Scientist: The target is a TonB C-terminal domain-containing protein from Alphaproteobacteria.

Target sequence: MIIAVTVEMSQDGRPAKAALRDTGRYYSGDPVYCAAADAALNAINNPRCQPWPLPPEKYQSWKTMTFNFDPRDF

Starting minibinder: SNIRIKATPKRTSDGKVELEFDIDVNGKRTRVSTTVPFPRDDLLKLTVDVKPLSGNLRLITLRAPNRSVSIEVNDGDDSLLVFRQVAPRIFADL

This is the structural model for those sequences.
Amino acid sequence: MIIAVTVEMSQDGRPAKAALRDTGRYYSGDPVYCAAADAALNAINNPRCQPWPLPPEKYQSWKTMTFNFDPRDF
Amino acid sequence: SNIRIKATPKRTSDGKVELEFDIDVNGKRTRVSTTVPFPRDDLLKLTVDVKPLSGNLRLITLRAPNRSVSIEVNDGDDSLLVFRQVAPRIFADL
């Protein structure tokens, strides 16, 4: 099971928007998928590790980042 | 409580580095992959080590050829919280 998340970053190194690639599966009510997707989004959006220490001069390179989460034992 | 992390770096077709982390916290396993969004060929040699500290603390050390960074985590953290603490350090501190 793969949770693909695309993150749009603000210039200050904070996640501004995190979006699931597969919104159809999320809204279909699959409870295992929804729980895993919520956990991935919560990890990305957690303010305790913000801002991300990314080089400001390279913002155009990191303004959109993609993470693939695969919970192996759910 | 046991925390294990393995990093598997590889070069992408466009010359960037993709990092795949296999994270096991107390038998609950997660694999997370991401592409480093700028050239960091030093990360092709990235390794991760986890050592116990006192009590419930674990020390995660990220190593590249010429530098390293260490992060203390609690053994009560889940695998996604462990990844979240590790990932930002890779992009800036190595």

Every structure here is computed, so each effect on binding is a prediction rather than a measurement.

What happens with L81I, Q85E and F91S in the binder's second helix?

Colleague: The modelled interaction gets much weaker, and the binder can't be placed reliably. L81 and Q85 only graze the target, whereas F91 rests against its L54 and M65. Trading that ring for a small, polar serine is the likeliest cause, though the swaps aren't separated.

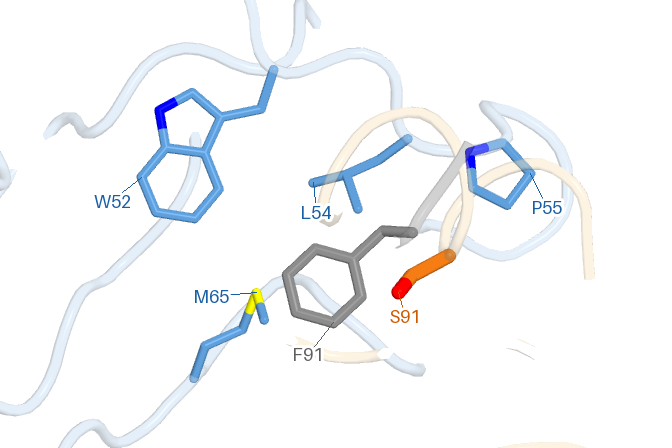
F91S overlaid on the earlier pose near target L54 and M65, with the old side chain gray, the new one orange and target residues blue. Here and below, any dashes link polar atoms that lie close in one sampled model; some don't hold up in repeat predictions, and the text doesn't count them.

Scientist: And R84V with P88I, in the same helix?

Colleague: Predicted affinity increases, making this variant the incumbent. V84 gives up arginine's hydrogen bond to the backbone of target A43 but still packs against A43 and C49. I88 extends proline's contact with target P53 to C49 and W52. This nonpolar patch seems to suit branched hydrophobic side chains, and removing proline may also steady the helix.

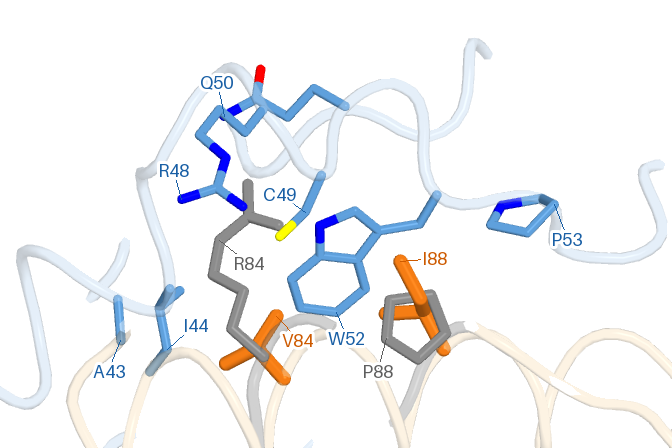
R84V and P88I beside target A43, C49, W52 and P53.

Scientist: What about S33T, in the binder's third strand?

Colleague: A large predicted loss, with no dependable pose. S33 pairs with target N68 through the backbone, which threonine could also do, so the contacts don't explain this result.

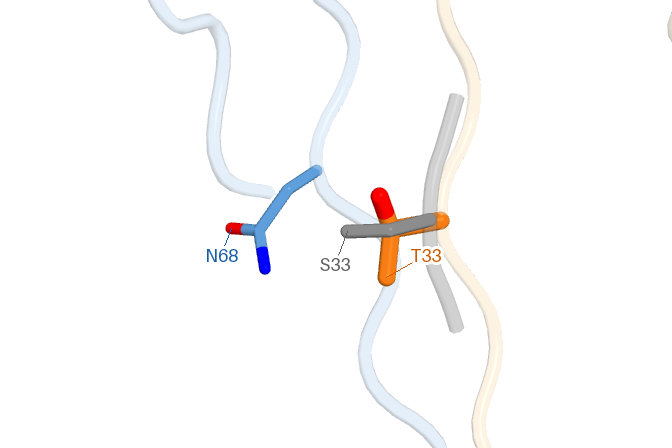
S33T overlaid on the earlier pose beside target N68.

Scientist: How does I88L fare?

Colleague: The modelled interface deteriorates sharply, leaving the placement uncertain. Leucine is as large and nonpolar as isoleucine but branches farther from the backbone, so the fit against target C49, W52 and P53 may depend on shape.

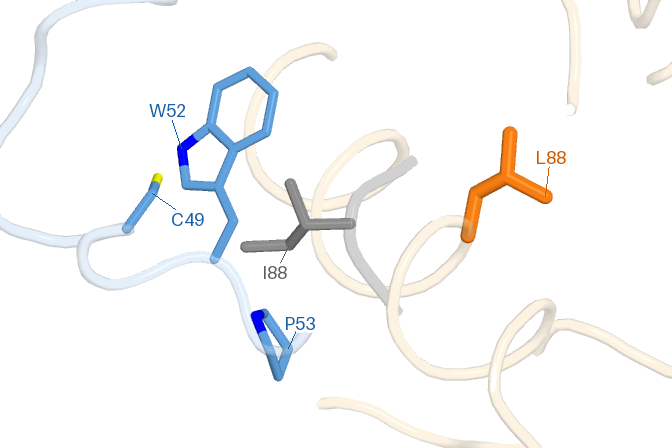
I88L overlaid on the earlier pose near target C49, W52 and P53.

Scientist: Suppose I88L comes with L80I and F83E.

Colleague: Predicted affinity drops steeply, and no trustworthy pose emerges. In the incumbent, L80 touches target A39, A40 and F69, while F83 lies against F67 and F69. Glutamate would put a charge among those rings, but I88L already causes a large loss alone.

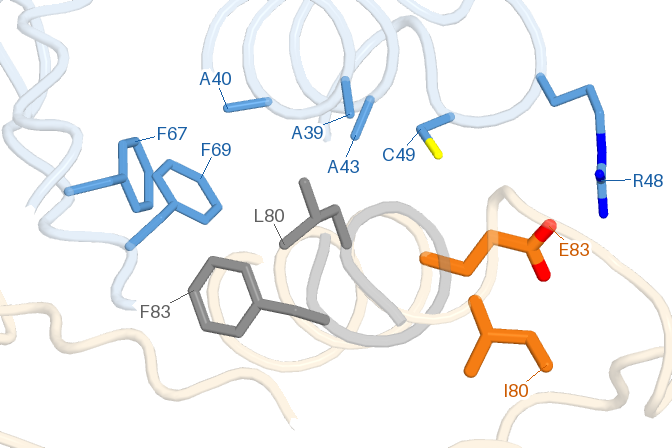
L80I and F83E overlaid on the earlier pose near target A39, A40, F67 and F69.

Scientist: What does P37Y do in the loop after the third strand?

Colleague: It brings a large predicted loss. Proline nestles against target W62 and M65, while tyrosine finds no lasting contact. The neighboring binder residue F38 also leaves target P55 and K58, suggesting that the compact, rigid proline positions the loop.

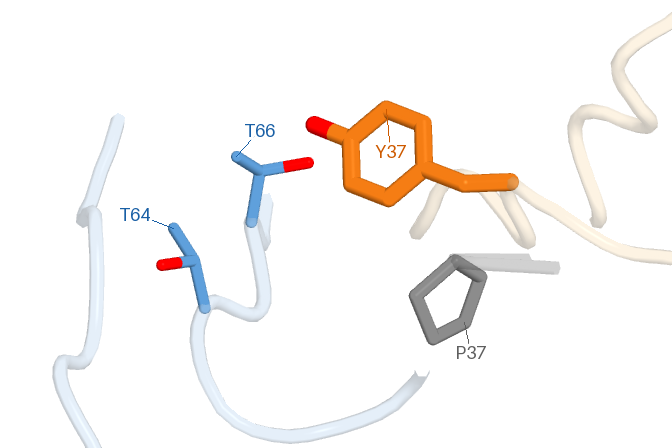
P37Y, with the old binder overlaid on the new pose, near target T64 and T66.

Scientist: Back on that strand, what about R31E?

Colleague: The modelled interaction gets far weaker, with no clear docking position. R31 pairs with the backbone of target D70 and sits near the positive R72. Glutamate might attract R72 but could also repel D70, so the cause remains uncertain.

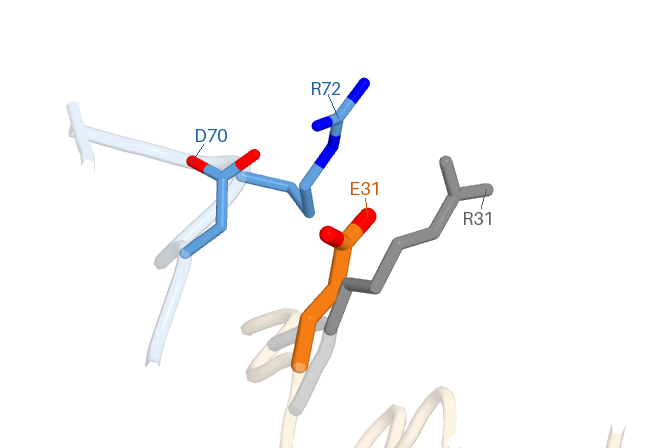
R31E overlaid on the earlier pose beside target D70 and R72.

Scientist: And I88F?

Colleague: Predicted affinity decreases sharply. The ring keeps target W52 and P53 but trades C49 for F67. The binder shifts, separating its T30 from target P71 and its L80 from target A40. Phenylalanine probably fits poorly in the space isoleucine fills.

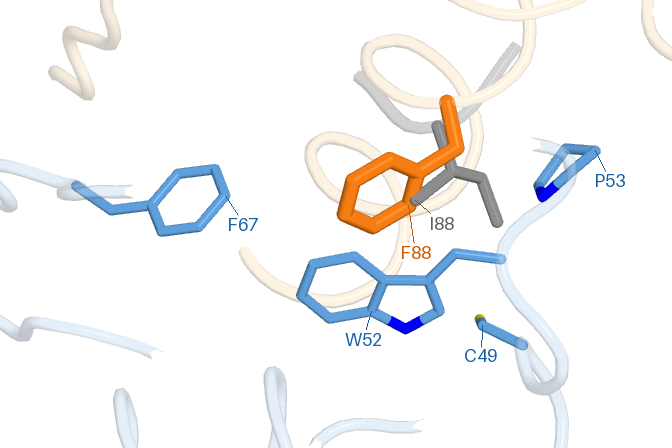
I88F among target C49, W52, P53 and F67.

Scientist: What comes of R29H, P37A and D77P together?

Colleague: A large predicted loss, without a reliable pose. The swaps remove the binder's salt bridges from R29 to target D73 and from D77 to target R48, along with the proline ring against target W62 and M65. Their individual costs can't be told apart.

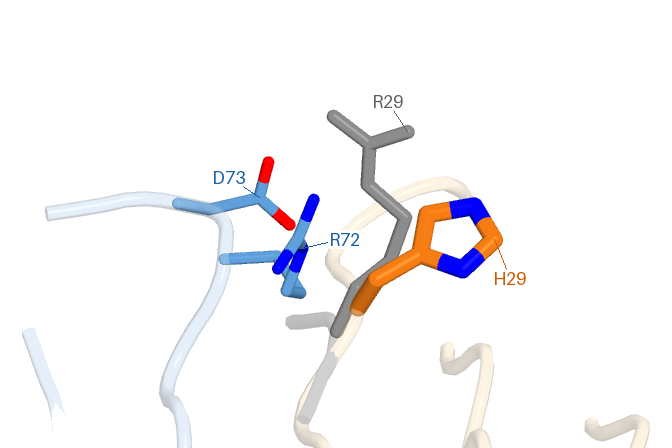
R29H overlaid on the earlier pose near target R72 and D73.

Scientist: How about V32I, S33T and L80N?

Colleague: The modelled interface improves greatly, and this becomes the incumbent. I32 keeps valine's contact with target F69, offering a larger nonpolar surface, and T33 preserves the backbone pairing with N68. N80 still touches target F69 and hydrogen-bonds to the backbone of A39, which leucine's side chain cannot do. No single swap can take the credit, and S33T's earlier loss evidently depends on context.

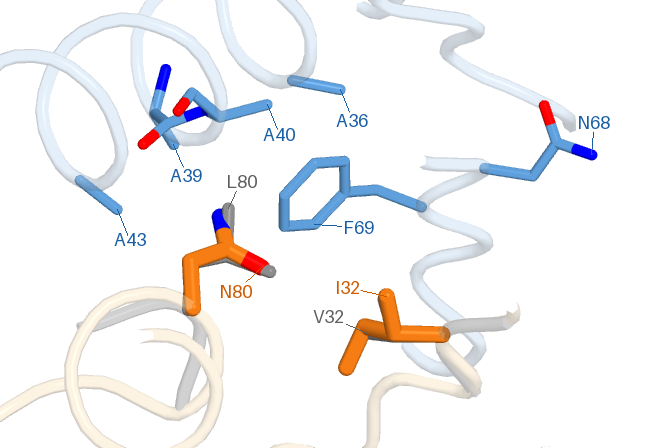
L80N and V32I near target A39, A40, N68 and F69.

Scientist: Then R31M, F38L and L81A?

Colleague: Predicted affinity decreases. M31 keeps the backbone pairing with target D70 and packs against R72. However, L38 holds target P55 and K58 without reaching S61, and A81 loses N46 and only brushes A43. The binder's R29 also loses its salt bridge. The smaller side chains may simply cover too little surface.

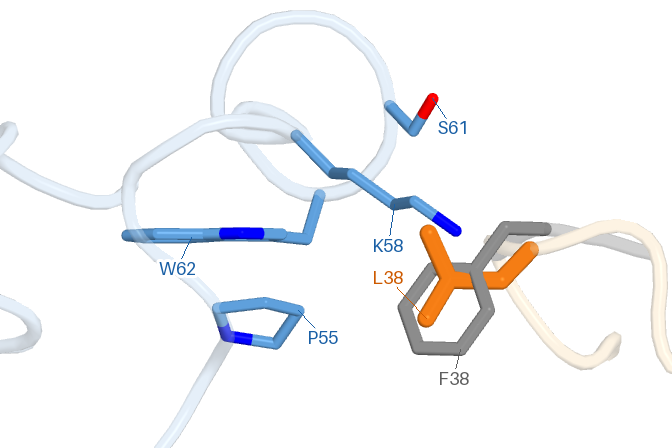
F38L beside target P55, K58, S61 and W62.

Scientist: What do R4K and F91A give?

Colleague: A much weaker modelled interaction. Binder position 4, in the first strand, has no persistent target contact either way. Alanine at 91 loses the ring's packing against target L54, M65 and F67, and the pose shifts, so F91A is the likelier cause.

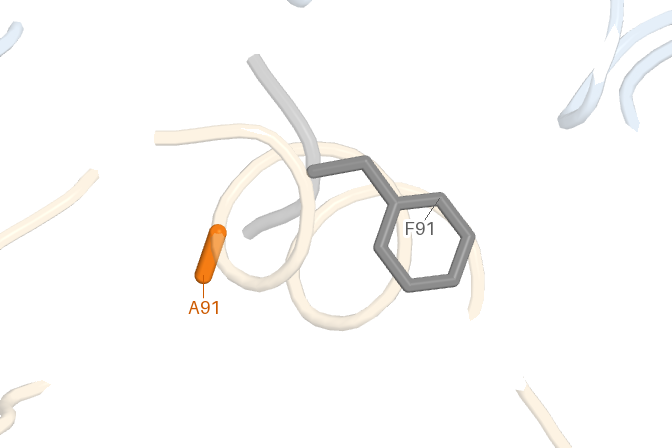
F91A, with the old binder overlaid on the new pose and no target residue close enough to draw.

Scientist: And T30S with F91Y?

Colleague: The modelled interface deteriorates badly. Serine lacks threonine's methyl group and only skims target P71, where T30 packs. Y91 retains target L54 and M65 but loses F67, perhaps because its hydroxyl suits this nonpolar patch poorly. Either swap could be responsible.

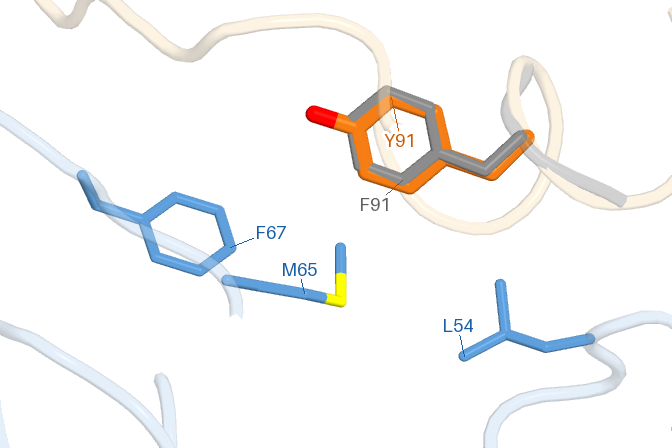
F91Y near target L54, M65 and F67.

Scientist: What about A87F, in the second helix?

Colleague: That is a predicted gain, and the variant becomes the incumbent. Alanine makes no steady contact, whereas phenylalanine reaches target M65 and F67. The binder's F91 gives up M65, but the new ring apparently more than compensates by filling nonpolar space.

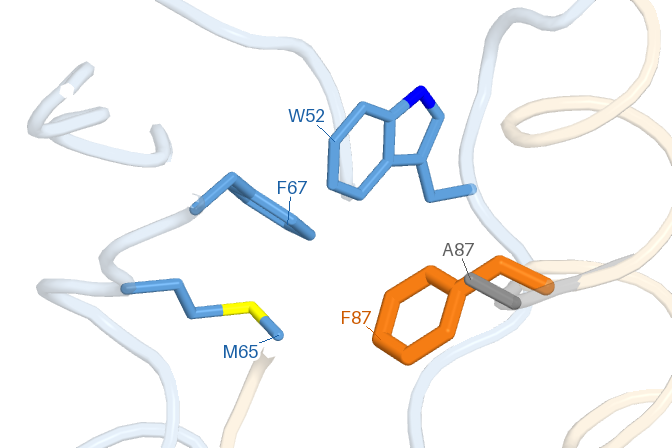
A87F beside target W52, M65 and F67.

Scientist: How does the loop take F38M?

Colleague: Predicted affinity falls a long way, and the pose becomes uncertain. F38 lies against target P55, K58 and W62. Methionine is also hydrophobic, but its flexible chain may be a poor substitute for a flat ring.

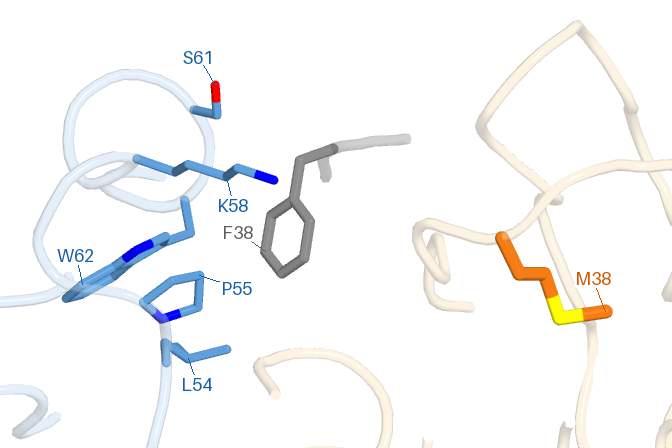
F38M overlaid on the earlier pose near target P55, K58 and W62.

Scientist: And R29S, on the third strand?

Colleague: Predicted affinity is essentially unchanged, so the incumbent stays. Serine loses arginine's packing and its salt bridge to target D73 but keeps the backbone hydrogen bonds to R72 and D73. The backbone seems to matter more here than the charge.

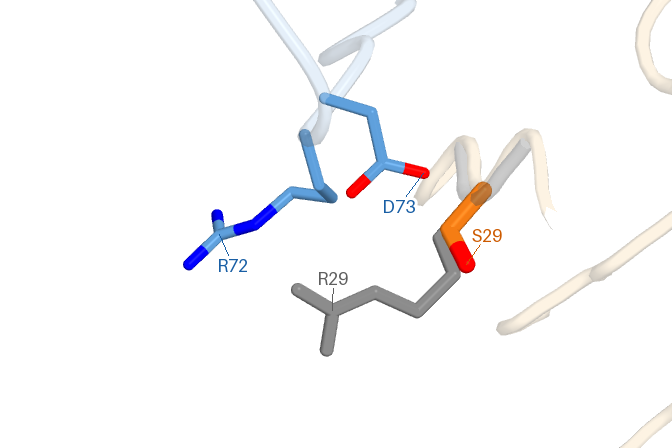
R29S beside target R72 and D73.

Scientist: What follows from R31A, I32Q and F38R?

Colleague: A large predicted loss, with the binder sitting differently. Position 31 no longer pairs with target D70, position 32 leaves F69, and position 38 leaves P55, K58 and W62. Putting polar or charged groups at the two hydrophobic positions plausibly contributes.

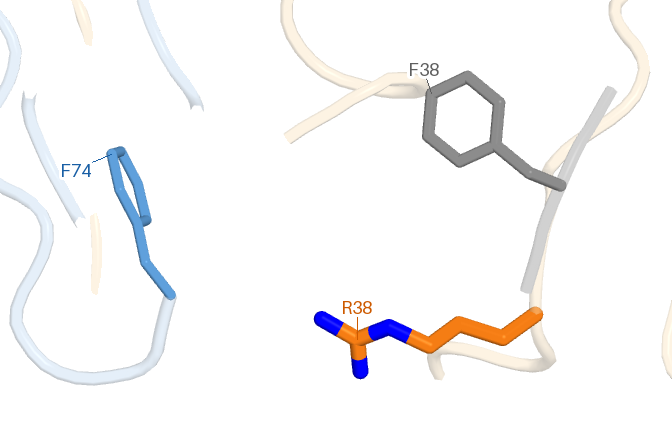
F38R, with the old binder overlaid on the new pose, near target F74.

Scientist: What about T34L and P37T?

Colleague: The modelled interaction weakens greatly, and the binder adopts another pose. T34 hydrogen-bonds to the backbone of target T66 and touches F67, while P37 meets W62 and M65. Neither replacement keeps a stable contact, perhaps because both the hydroxyl at 34 and the loop's rigidity are gone.

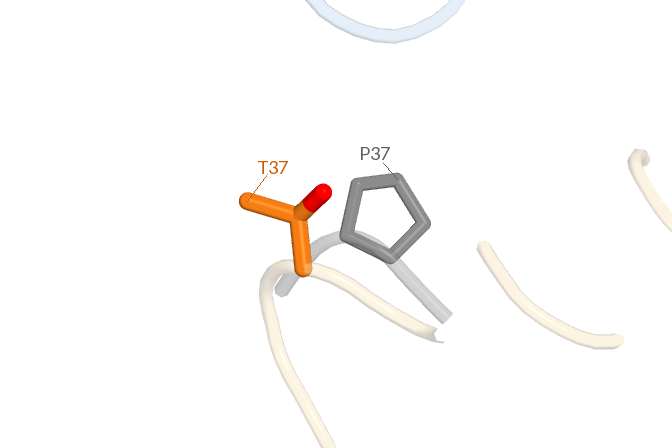
P37T, with the old binder overlaid on the new pose and no target residue close enough to draw.

Scientist: And R29E, I32N and F87W?

Colleague: Predicted affinity decreases drastically, leaving no credible pose. E29 could repel target D73, N32 offers a polar amide to F69, and W87 may be too bulky beside M65 and F67. Any of these could contribute.

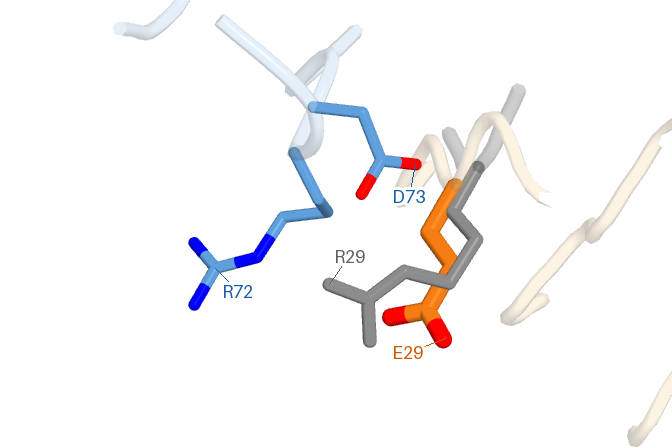
R29E overlaid on the earlier pose near target R72 and D73.

Scientist: Which design comes out best overall?

Colleague: The one carrying V32I, S33T, L80N, R84V, A87F and P88I. Its interface is confidently modelled, with a large predicted gain over the start.

Final sequence: SNIRIKATPKRTSDGKVELEFDIDVNGKRTRITTTVPFPRDDLLKLTVDVKPLSGNLRLITLRAPNRSVSIEVNDGDDSNLVFVQVFIRIFADL

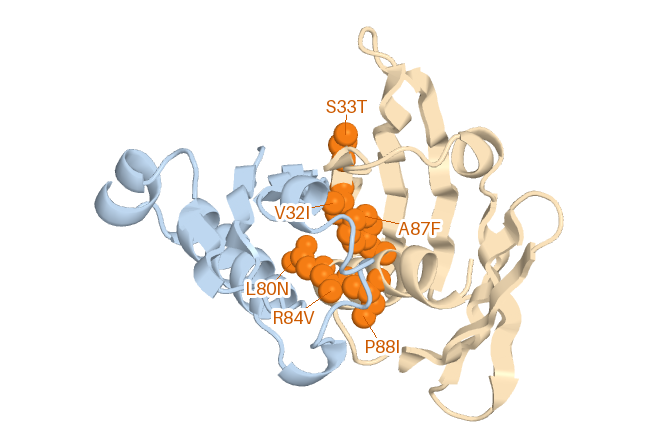
The whole final complex, with the target pale blue, the binder pale orange and side chains that differ from the start as orange spheres.

Scientist: So what does this target want from a binder?

Colleague: The predictions favor a strand paired with the target's backbone and a helix covering its nonpolar surface. Binder positions 29, 31 and 33 supply the pairing with target R72, D70 and N68. Threonines suit 30 and 34, and a branched hydrophobic residue at 32 meets target F69. Position 29 tolerates serine, but 31 disfavors glutamate.

In the helix, the models favor valine at 84 and isoleucine at 88 around target C49 and W52, with phenylalanines at 83, 87 and 91 along target F69, F67, M65 and L54. Asparagine works at 80, at least alongside I32 and T33. The loop prefers proline at 37 and phenylalanine at 38 against target W62.

The predictions argue against shrinking those aromatic side chains or putting charges in their place. Hydrophobicity alone doesn't appear to be enough either: leucine or phenylalanine at 88 and methionine at 38 each bring a large predicted loss.